Q: What chemical problem does this site on Paenibacillus cyclohexyl-isocyanide hydratase pose for a binder?

A: Its helices and loops mix aromatic rings and a leucine with charged and polar groups. A binder has to cover the greasy surfaces without burying charges that have no partner.

Q: The target sequence is: MRIAIVVFDGMTLLDATGFYDVMYRLNRIEQHRKVSFELCGMKPSIKDEQGVRVEVDKVRPDLSTYDALYIPGGFGTRYLRYDEEFVGWLRIAEKVKFKIAVSTGSLLLGAAGFLKCKRATIDPNHLDLLKPYCSEVLSSHLVKDQEVITAGGISASIDVGLYLVHLLSGDEVLDEVKQLLDYPFEMEEVVEFQ

The starting binder, a nanobody, is: QVQLVETGGGLVQAGGSLRLSCAASGSTSRILIIGWFRQAPGKEREFVATIATEDDKTYYADSVKGRFTISRDNGKNMVYLQMHSLKPEDTAIYYCAAEVQSPYNPFASSEYWGQGTQVTVSS

Computed backbone of the complex, before any changes:
Amino acid sequence: MRIAIVVFDGMTLLDATGFYDVMYRLNRIEQHRKVSFELCGMKPSIKDEQGVRVEVDKVRPDLSTYDALYIPGGFGTRYLRYDEEFVGWLRIAEKVKFKIAVSTGSLLLGAAGFLKCKRATIDPNHLDLLKPYCSEVLSSHLVKDQEVITAGGISASIDVGLYLVHLLSGDEVLDEVKQLLDYPFEMEEVVEFQ
Amino acid sequence: QVQLVETGGGLVQAGGSLRLSCAASGSTSRILIIGWFRQAPGKEREFVATIATEDDKTYYADSVKGRFTISRDNGKNMVYLQMHSLKPEDTAIYYCAAEVQSPYNPFASSEYWGQGTQVTVSS
Repeated sequence: MRIAIVVFDGMTLLDATGFYDVMYRLNRIEQHRKVSFELCGMKPSIKDEQGVRVEVDKVRPDLSTYDALYIPGGFGTRYLRYDEEFVGWLRIAEKVKFKIAVSTGSLLLGAAGFLKCKRATIDPNHLDLLKPYCSEVLSSHLVKDQEVITAGGISASIDVGLYLVHLLSGDEVLDEVKQLLDYPFEMEEVVEFQ
Repeated sequence: QVQLVETGGGLVQAGGSLRLSCAASGSTSRILIIGWFRQAPGKEREFVATIATEDDKTYYADSVKGRFTISRDNGKNMVYLQMHSLKPEDTAIYYCAAEVQSPYNPFASSEYWGQGTQVTVSS
């Protein structure tokens, strides 16, 4: 599975790195499972919302070549949802199977049209902002509607990573990854729609 | 809390012009982004134009670029949508909307909407 991790100016760094670290640990446990992930952005370098510089692996790649799209949140999403160049680039991923967002990253899936006729969630401080983009906004921690996965909360990037491990590799591998992270919680408020 | 009131809608011939106004009142210093959305009968509400209050950067839907101009007057808490070269496809209810920062949590915001003003473009 080939994953595009979208990065942009004003993203929350933890939203990208939490997911990245879970995927890294999955690869360390399952040698035969090829999960690959790349930092994809619009320019060679971006700054997170606090000014941390991140180098981008692929600048404006063809997102249709990936199996999953992952979008972090951050202050930058409130402007980028109106940026037609950025949103147009995301729309190239229309036929990508998994569309995943955490925190306010759901606004970017919505702006690209990927939440149309879907139920979704977002960072709980911004529930109202998601309403124009989807059929229903839920306050649940994680919502899966078909192959669209959205989650909110401070730990959402780790939780979405663990949820994807569950989907790809089952619960035995999930428990191993949780042990490597010293993750003591059971994930609650997960709502799934077929 | 913020209240938004739209004015300036009406009936206009194709190729004509209109200027919409949005008066904001209440906690207007907490407005982060303000702009215009529209809804045609039987269609979903769509983005038209927004302006960020921090730096006045403007954003436009592709369907209105070059024809519509958004601007604001900070001193009067007014936001304007100048519409030129109007087409029948521009017929819709136009809503003013704002993203407003919470007074109690600087990391939270909510969206406020006006009641809308009708724009009708006849052929």

How are mutations judged?

A: All structures and binding outcomes here are computed from models of the complex, not measured. Each step mutates the best binder so far, called the parent. Numbering runs sequentially along each chain, without an antibody scheme.

Q: The first step is S109T in CDR3, where the serine's backbone hydrogen bonds to that of target N125. Is the variant predicted to bind more strongly?

A: No, more weakly. T109 only grazes target R78, N125, H126 and L129, although binder E111 gains a salt bridge to target R81. Threonine's branch may disturb the backbone pairing.

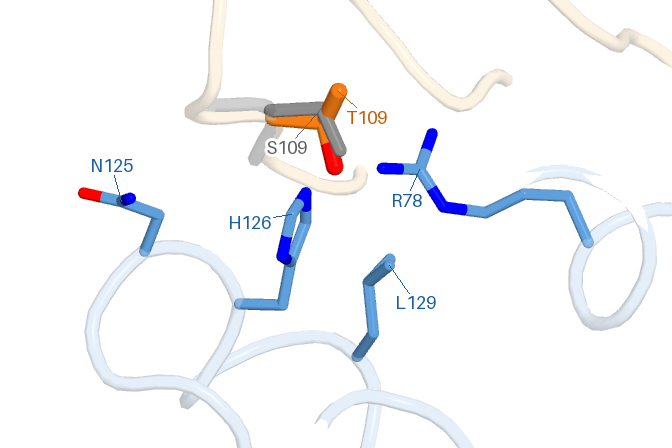
S109T near target R78, N125, H126 and L129, with the old side chain gray, the new one orange and target residues blue. Here and below, any dashes link polar atoms that lie close in one sampled model; only those that persist from model to model count as bonds in the text.

Q: Y59 in CDR2 rests against target Y79 and Y82. Does predicted binding go down with Y59I?

A: Yes, sharply, and no reliable bound arrangement emerges. A branched aliphatic chain probably cannot replace a flat ring against two tyrosines.

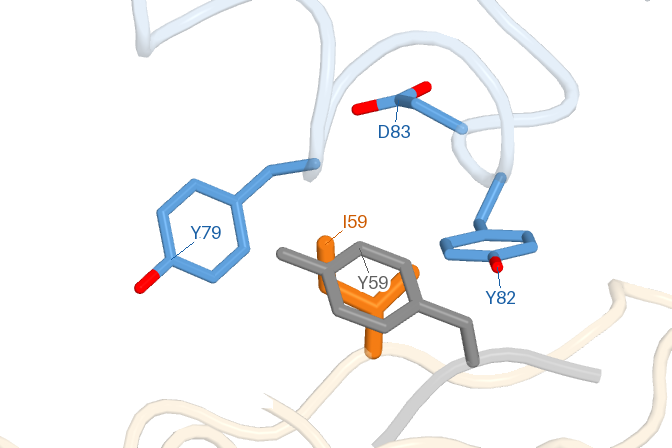
Y59I beside target Y79, Y82 and D83.

Q: S109H replaces the serine paired with target N125. Would it be expected to bind less well than the parent?

A: Yes, far less well, with no dependable placement on the target. Like threonine, histidine is larger than serine, so room may be scarce here.

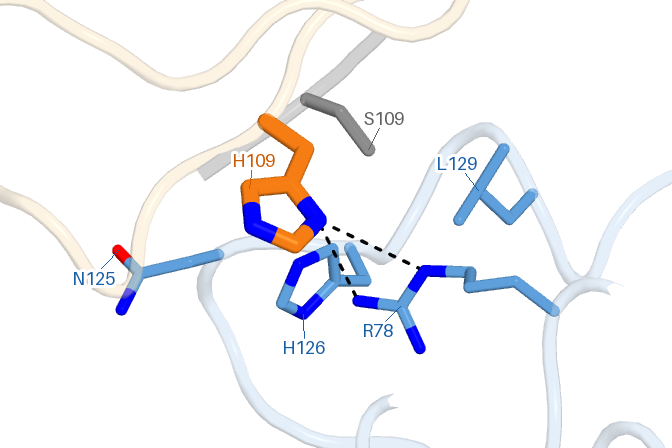
S109H near target R78, N125, H126 and L129.

Q: My budget covers only predicted improvements. Does Y59V, replacing the ring against target Y79 and Y82, qualify?

A: It doesn't; modelled binding falls steeply and the complex is uncertain. Valine is presumably too short to span both tyrosines.

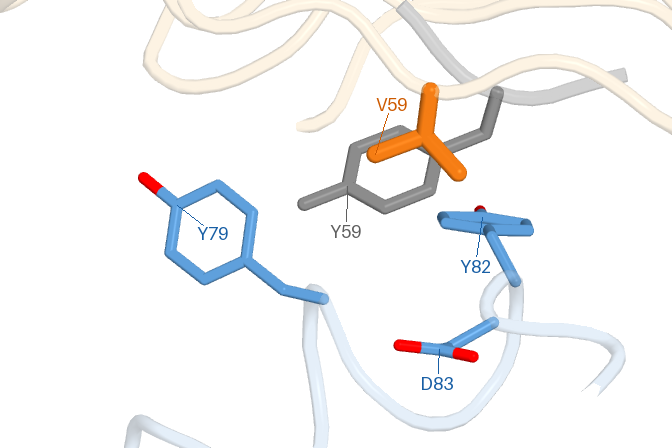
Y59V beside target Y79, Y82 and D83.

Q: Is Y59L, at the same contact with target Y79 and Y82, predicted to bind more strongly?

A: No, much more weakly. L59 reaches only Y82, and binder I33 loses its own contact with that residue. Binder E111 gains a salt bridge to target R81, but hydrophobicity alone seems a poor substitute for the ring.

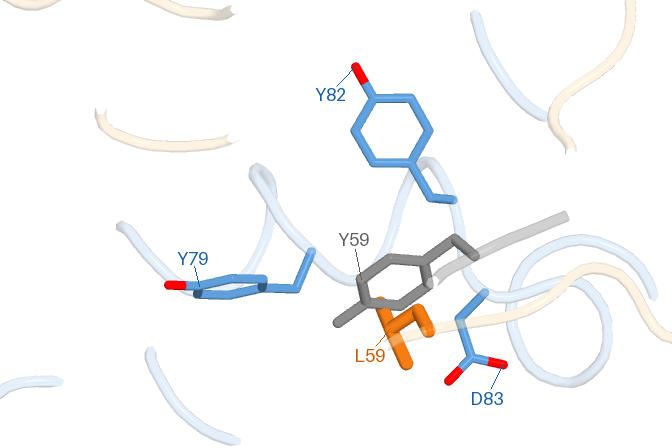
Y59L beside target Y79, Y82 and D83.

Q: Y59G removes the side chain facing target Y79 and Y82. Does computed binding drop?

A: Yes, greatly, and the model cannot place the binder with confidence. Glycine likely leaves a gap and loosens the backbone.

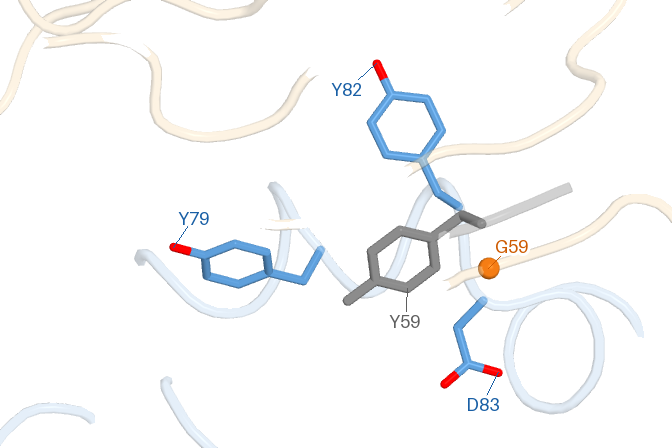
Y59G beside target Y79, Y82 and D83.

Q: N105 in CDR3 just brushes target N125. Would N105R be expected to bind less well than the parent?

A: Yes, far less well, with no trustworthy complex. So light a contact doesn't explain that; arginine's bulk or charge might upset the loop.

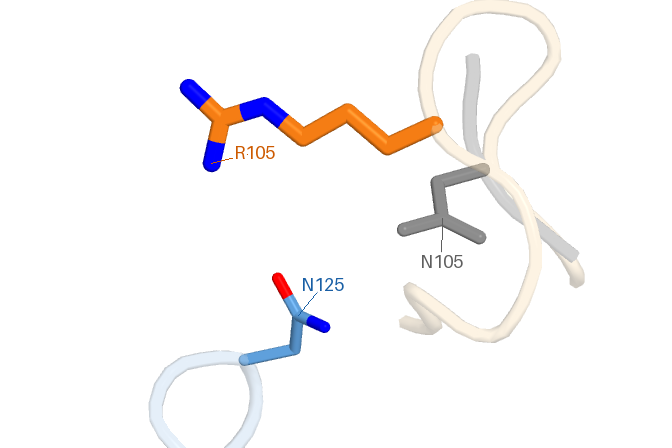
N105R near target N125.

Q: T50 in CDR2 lies against target Y82. Does T50N earn a place in my budget?

A: It does; predicted binding rises, and T50N joins the parent. N50 also lies against Y82, so the contacts leave the gain unexplained. Its flat amide may fit the ring better.

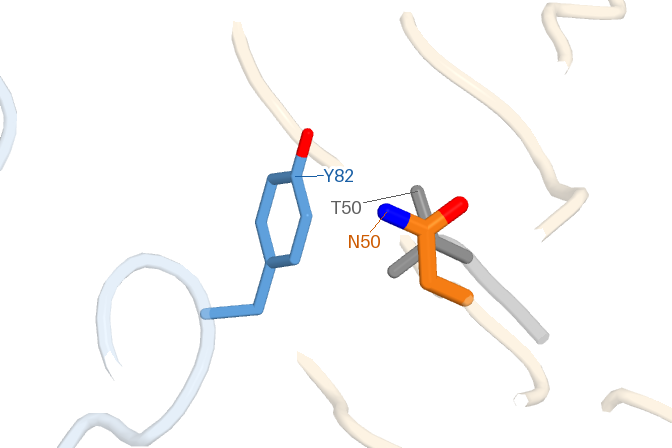
T50N beside target Y82.

Q: F107 in CDR3 touches target F75, and its backbone hydrogen bonds to target H126. Is F107M predicted to bind more strongly?

A: No, it appears comparable, so the parent stands. M107 loses the F75 contact but keeps the hydrogen bond, suggesting that the ring is dispensable.

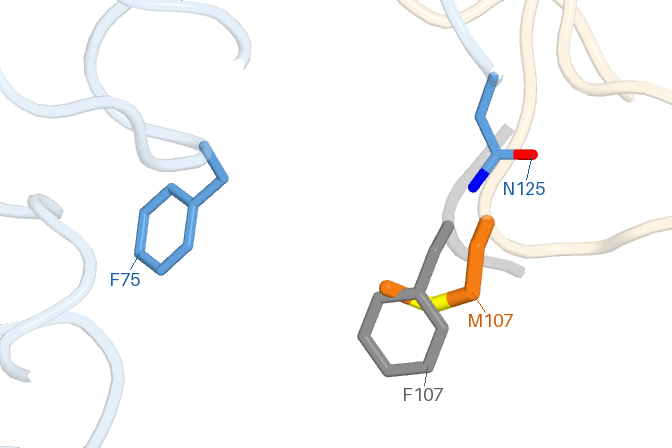
F107M near target F75 and N125.

Q: In this parent, Y59 touches target Y79, Y82 and D83. Does Y59M lower predicted binding?

A: Yes, by a lot. M59 keeps Y82 and D83 but misses Y79, while binder L32 and I33 lose target R78 and Y82, respectively. Binder D62 gains a backbone hydrogen bond to target E84, and binder E111 a salt bridge to target R81. These apparently cannot make up for the lost packing.

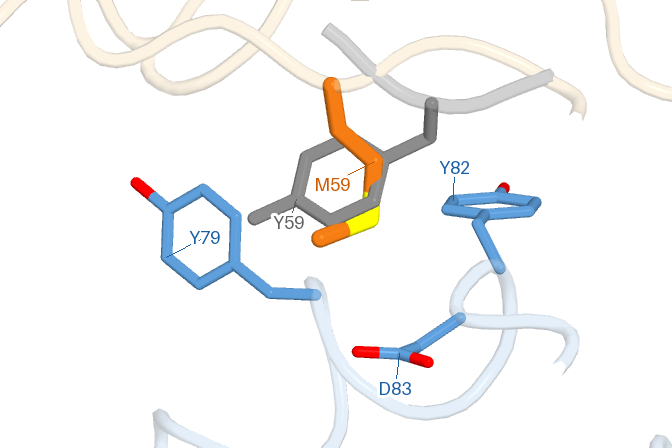
Y59M beside target Y79, Y82 and D83.

Q: E99 in CDR3 forms salt bridges with target R78 and R81 and presses against R78 and L129. Would E99Y be expected to bind less well?

A: Yes, much less well, and no convincing complex forms. Tyrosine removes the charge that complements both arginines, and its bulk may add to the harm.

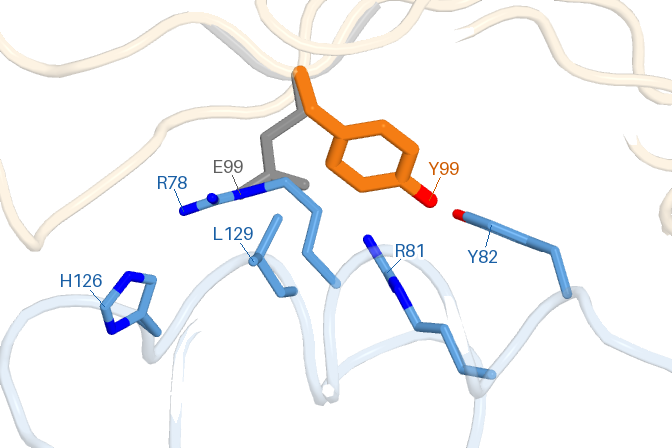
E99Y laid onto the earlier design's pose, near target R78, R81, Y82, H126 and L129.

Q: E111 in CDR3 sits against target L129. Does E111M qualify as a predicted improvement?

A: It does; modelled binding rises, and the mutation is kept. M111 stays against L129 and adds a backbone hydrogen bond to target D128. Binder S110 now touches D128 too, while binder I33 loses target Y79. Methionine plausibly suits the leucine better and removes a negative charge near the aspartate.

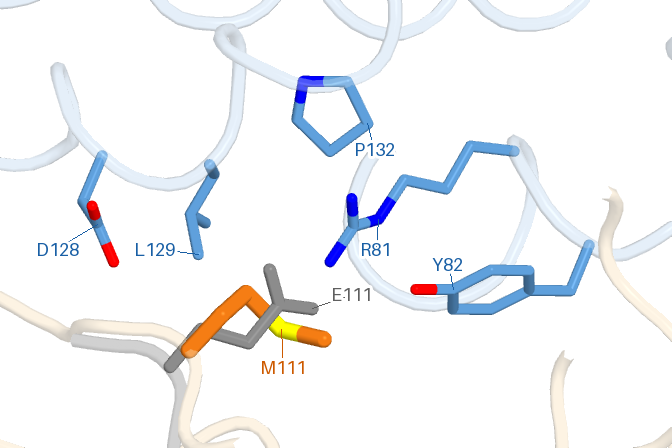
E111M near target R81, Y82, D128, L129 and P132.

Q: Y59 still touches target Y79, Y82 and D83. Is Y59G predicted to strengthen binding in this new parent?

A: No, it appears far weaker. G59 makes no lasting contact with the target, so the gains elsewhere seem not to have made the ring expendable.

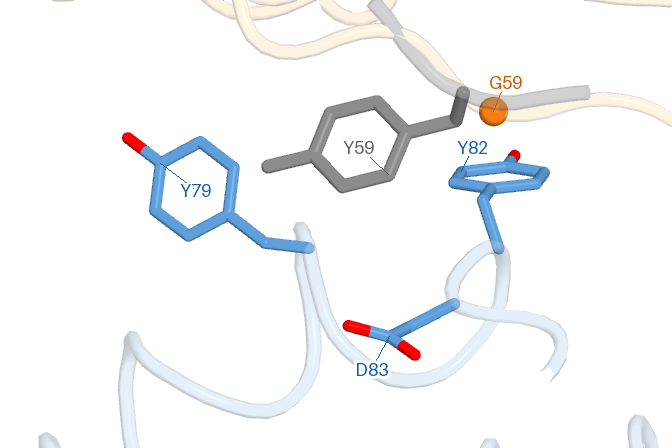
Y59G in the newer parent, beside target Y79, Y82 and D83.

Q: S110 in CDR3 leans on target D128. Does predicted binding go down with S110R?

A: No, it stays level, and serine remains. R110 touches D128 without forming a salt bridge. Nearby opposite charges need not pair, perhaps because water competes for them.

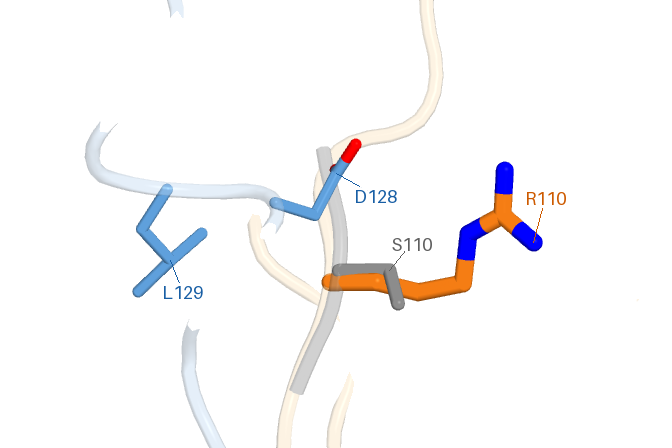
S110R near target D128 and L129.

Q: Here F107's contact is its backbone hydrogen bond to target H126. Would F107W be expected to bind less well than the parent?

A: No, about as well, so it isn't adopted. W107 keeps that bond and reaches target F75, and binder I33 regains target Y79. As with methionine, the backbone seems to matter more than the side chain.

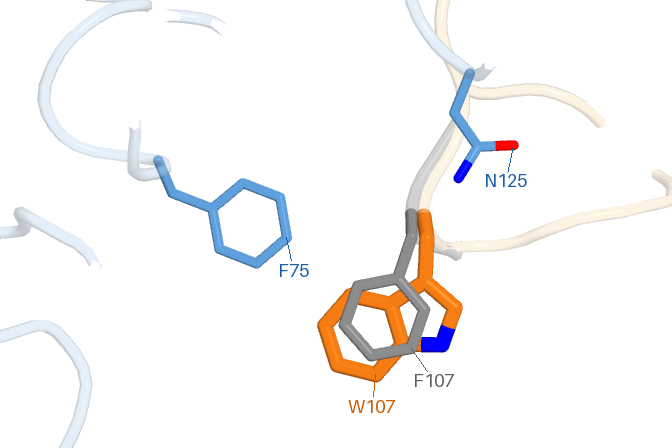
F107W near target F75 and N125.

Q: N50 rests on target Y82. Is N50W worth my budget?

A: It isn't; predicted binding drops heavily, leaving no credible placement. Tryptophan probably overfills a space where binder F37, F47 and Y59 also gather around Y82.

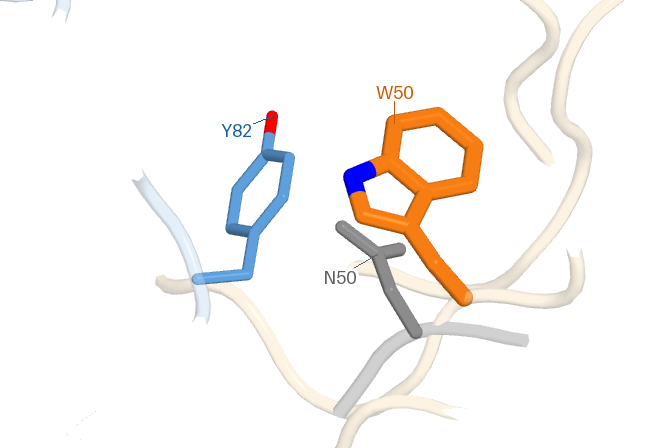
N50W beside target Y82.

Q: I33 in CDR1 contacts target Y82. Is I33N predicted to bind more strongly?

A: Yes, it appears stronger and becomes the parent. N33 lies against target Y79 instead. Binder L32 trades its contact with target R78 for a backbone hydrogen bond to Y79, and binder W113 reaches target P132, while binder M111 loses its hydrogen bond to target D128. The gain may come from the binder settling differently, more than from the amide itself.

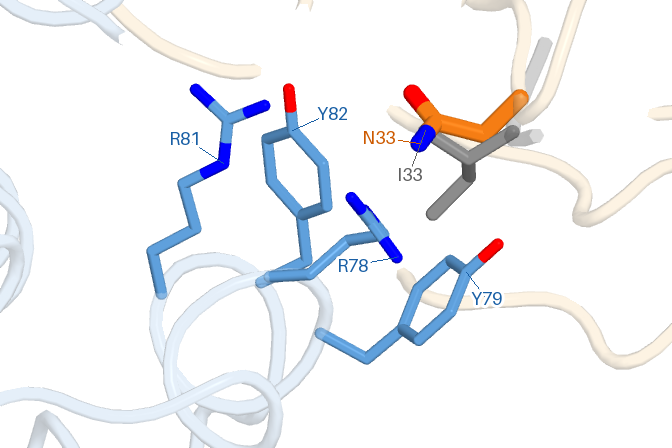
I33N near target R78, Y79, R81 and Y82.

Q: Which design comes out best overall?

A: The one carrying T50N, E111M and I33N. It has a confidently modelled interface and is predicted to bind far better than the start.

Its sequence is: QVQLVETGGGLVQAGGSLRLSCAASGSTSRILNIGWFRQAPGKEREFVANIATEDDKTYYADSVKGRFTISRDNGKNMVYLQMHSLKPEDTAIYYCAAEVQSPYNPFASSMYWGQGTQVTVSS

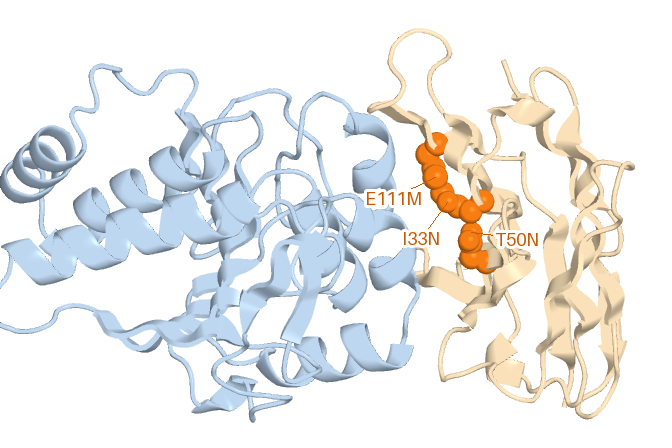
The whole final complex, with the target pale blue, the binder pale orange and side chains that differ from the start as orange spheres.

Q: What does this target want from a binder?

A: The predictions favor close packing around target Y79 and Y82. Keep binder Y59, which spans both: every replacement tried fares far worse, though none is aromatic. Binder F37, F47 and A52 also line this patch but are untested. At binder positions 33 and 50, asparagine is favored over the original branched residues, and tryptophan at 50 is one to avoid.

In CDR3, the predictions favor an acid at 99 facing target R78 and R81, but methionine over an acid at 111, beside target D128 and L129. They also favor preserving the backbone hydrogen bonds to target N125 and H126, with a small serine at binder 109. Binder 107 tolerates other large hydrophobic side chains and 110 accepts arginine, neither with a predicted gain. Avoid arginine at 105, larger residues at 109, and giving up the ring at 59 or the charge at 99.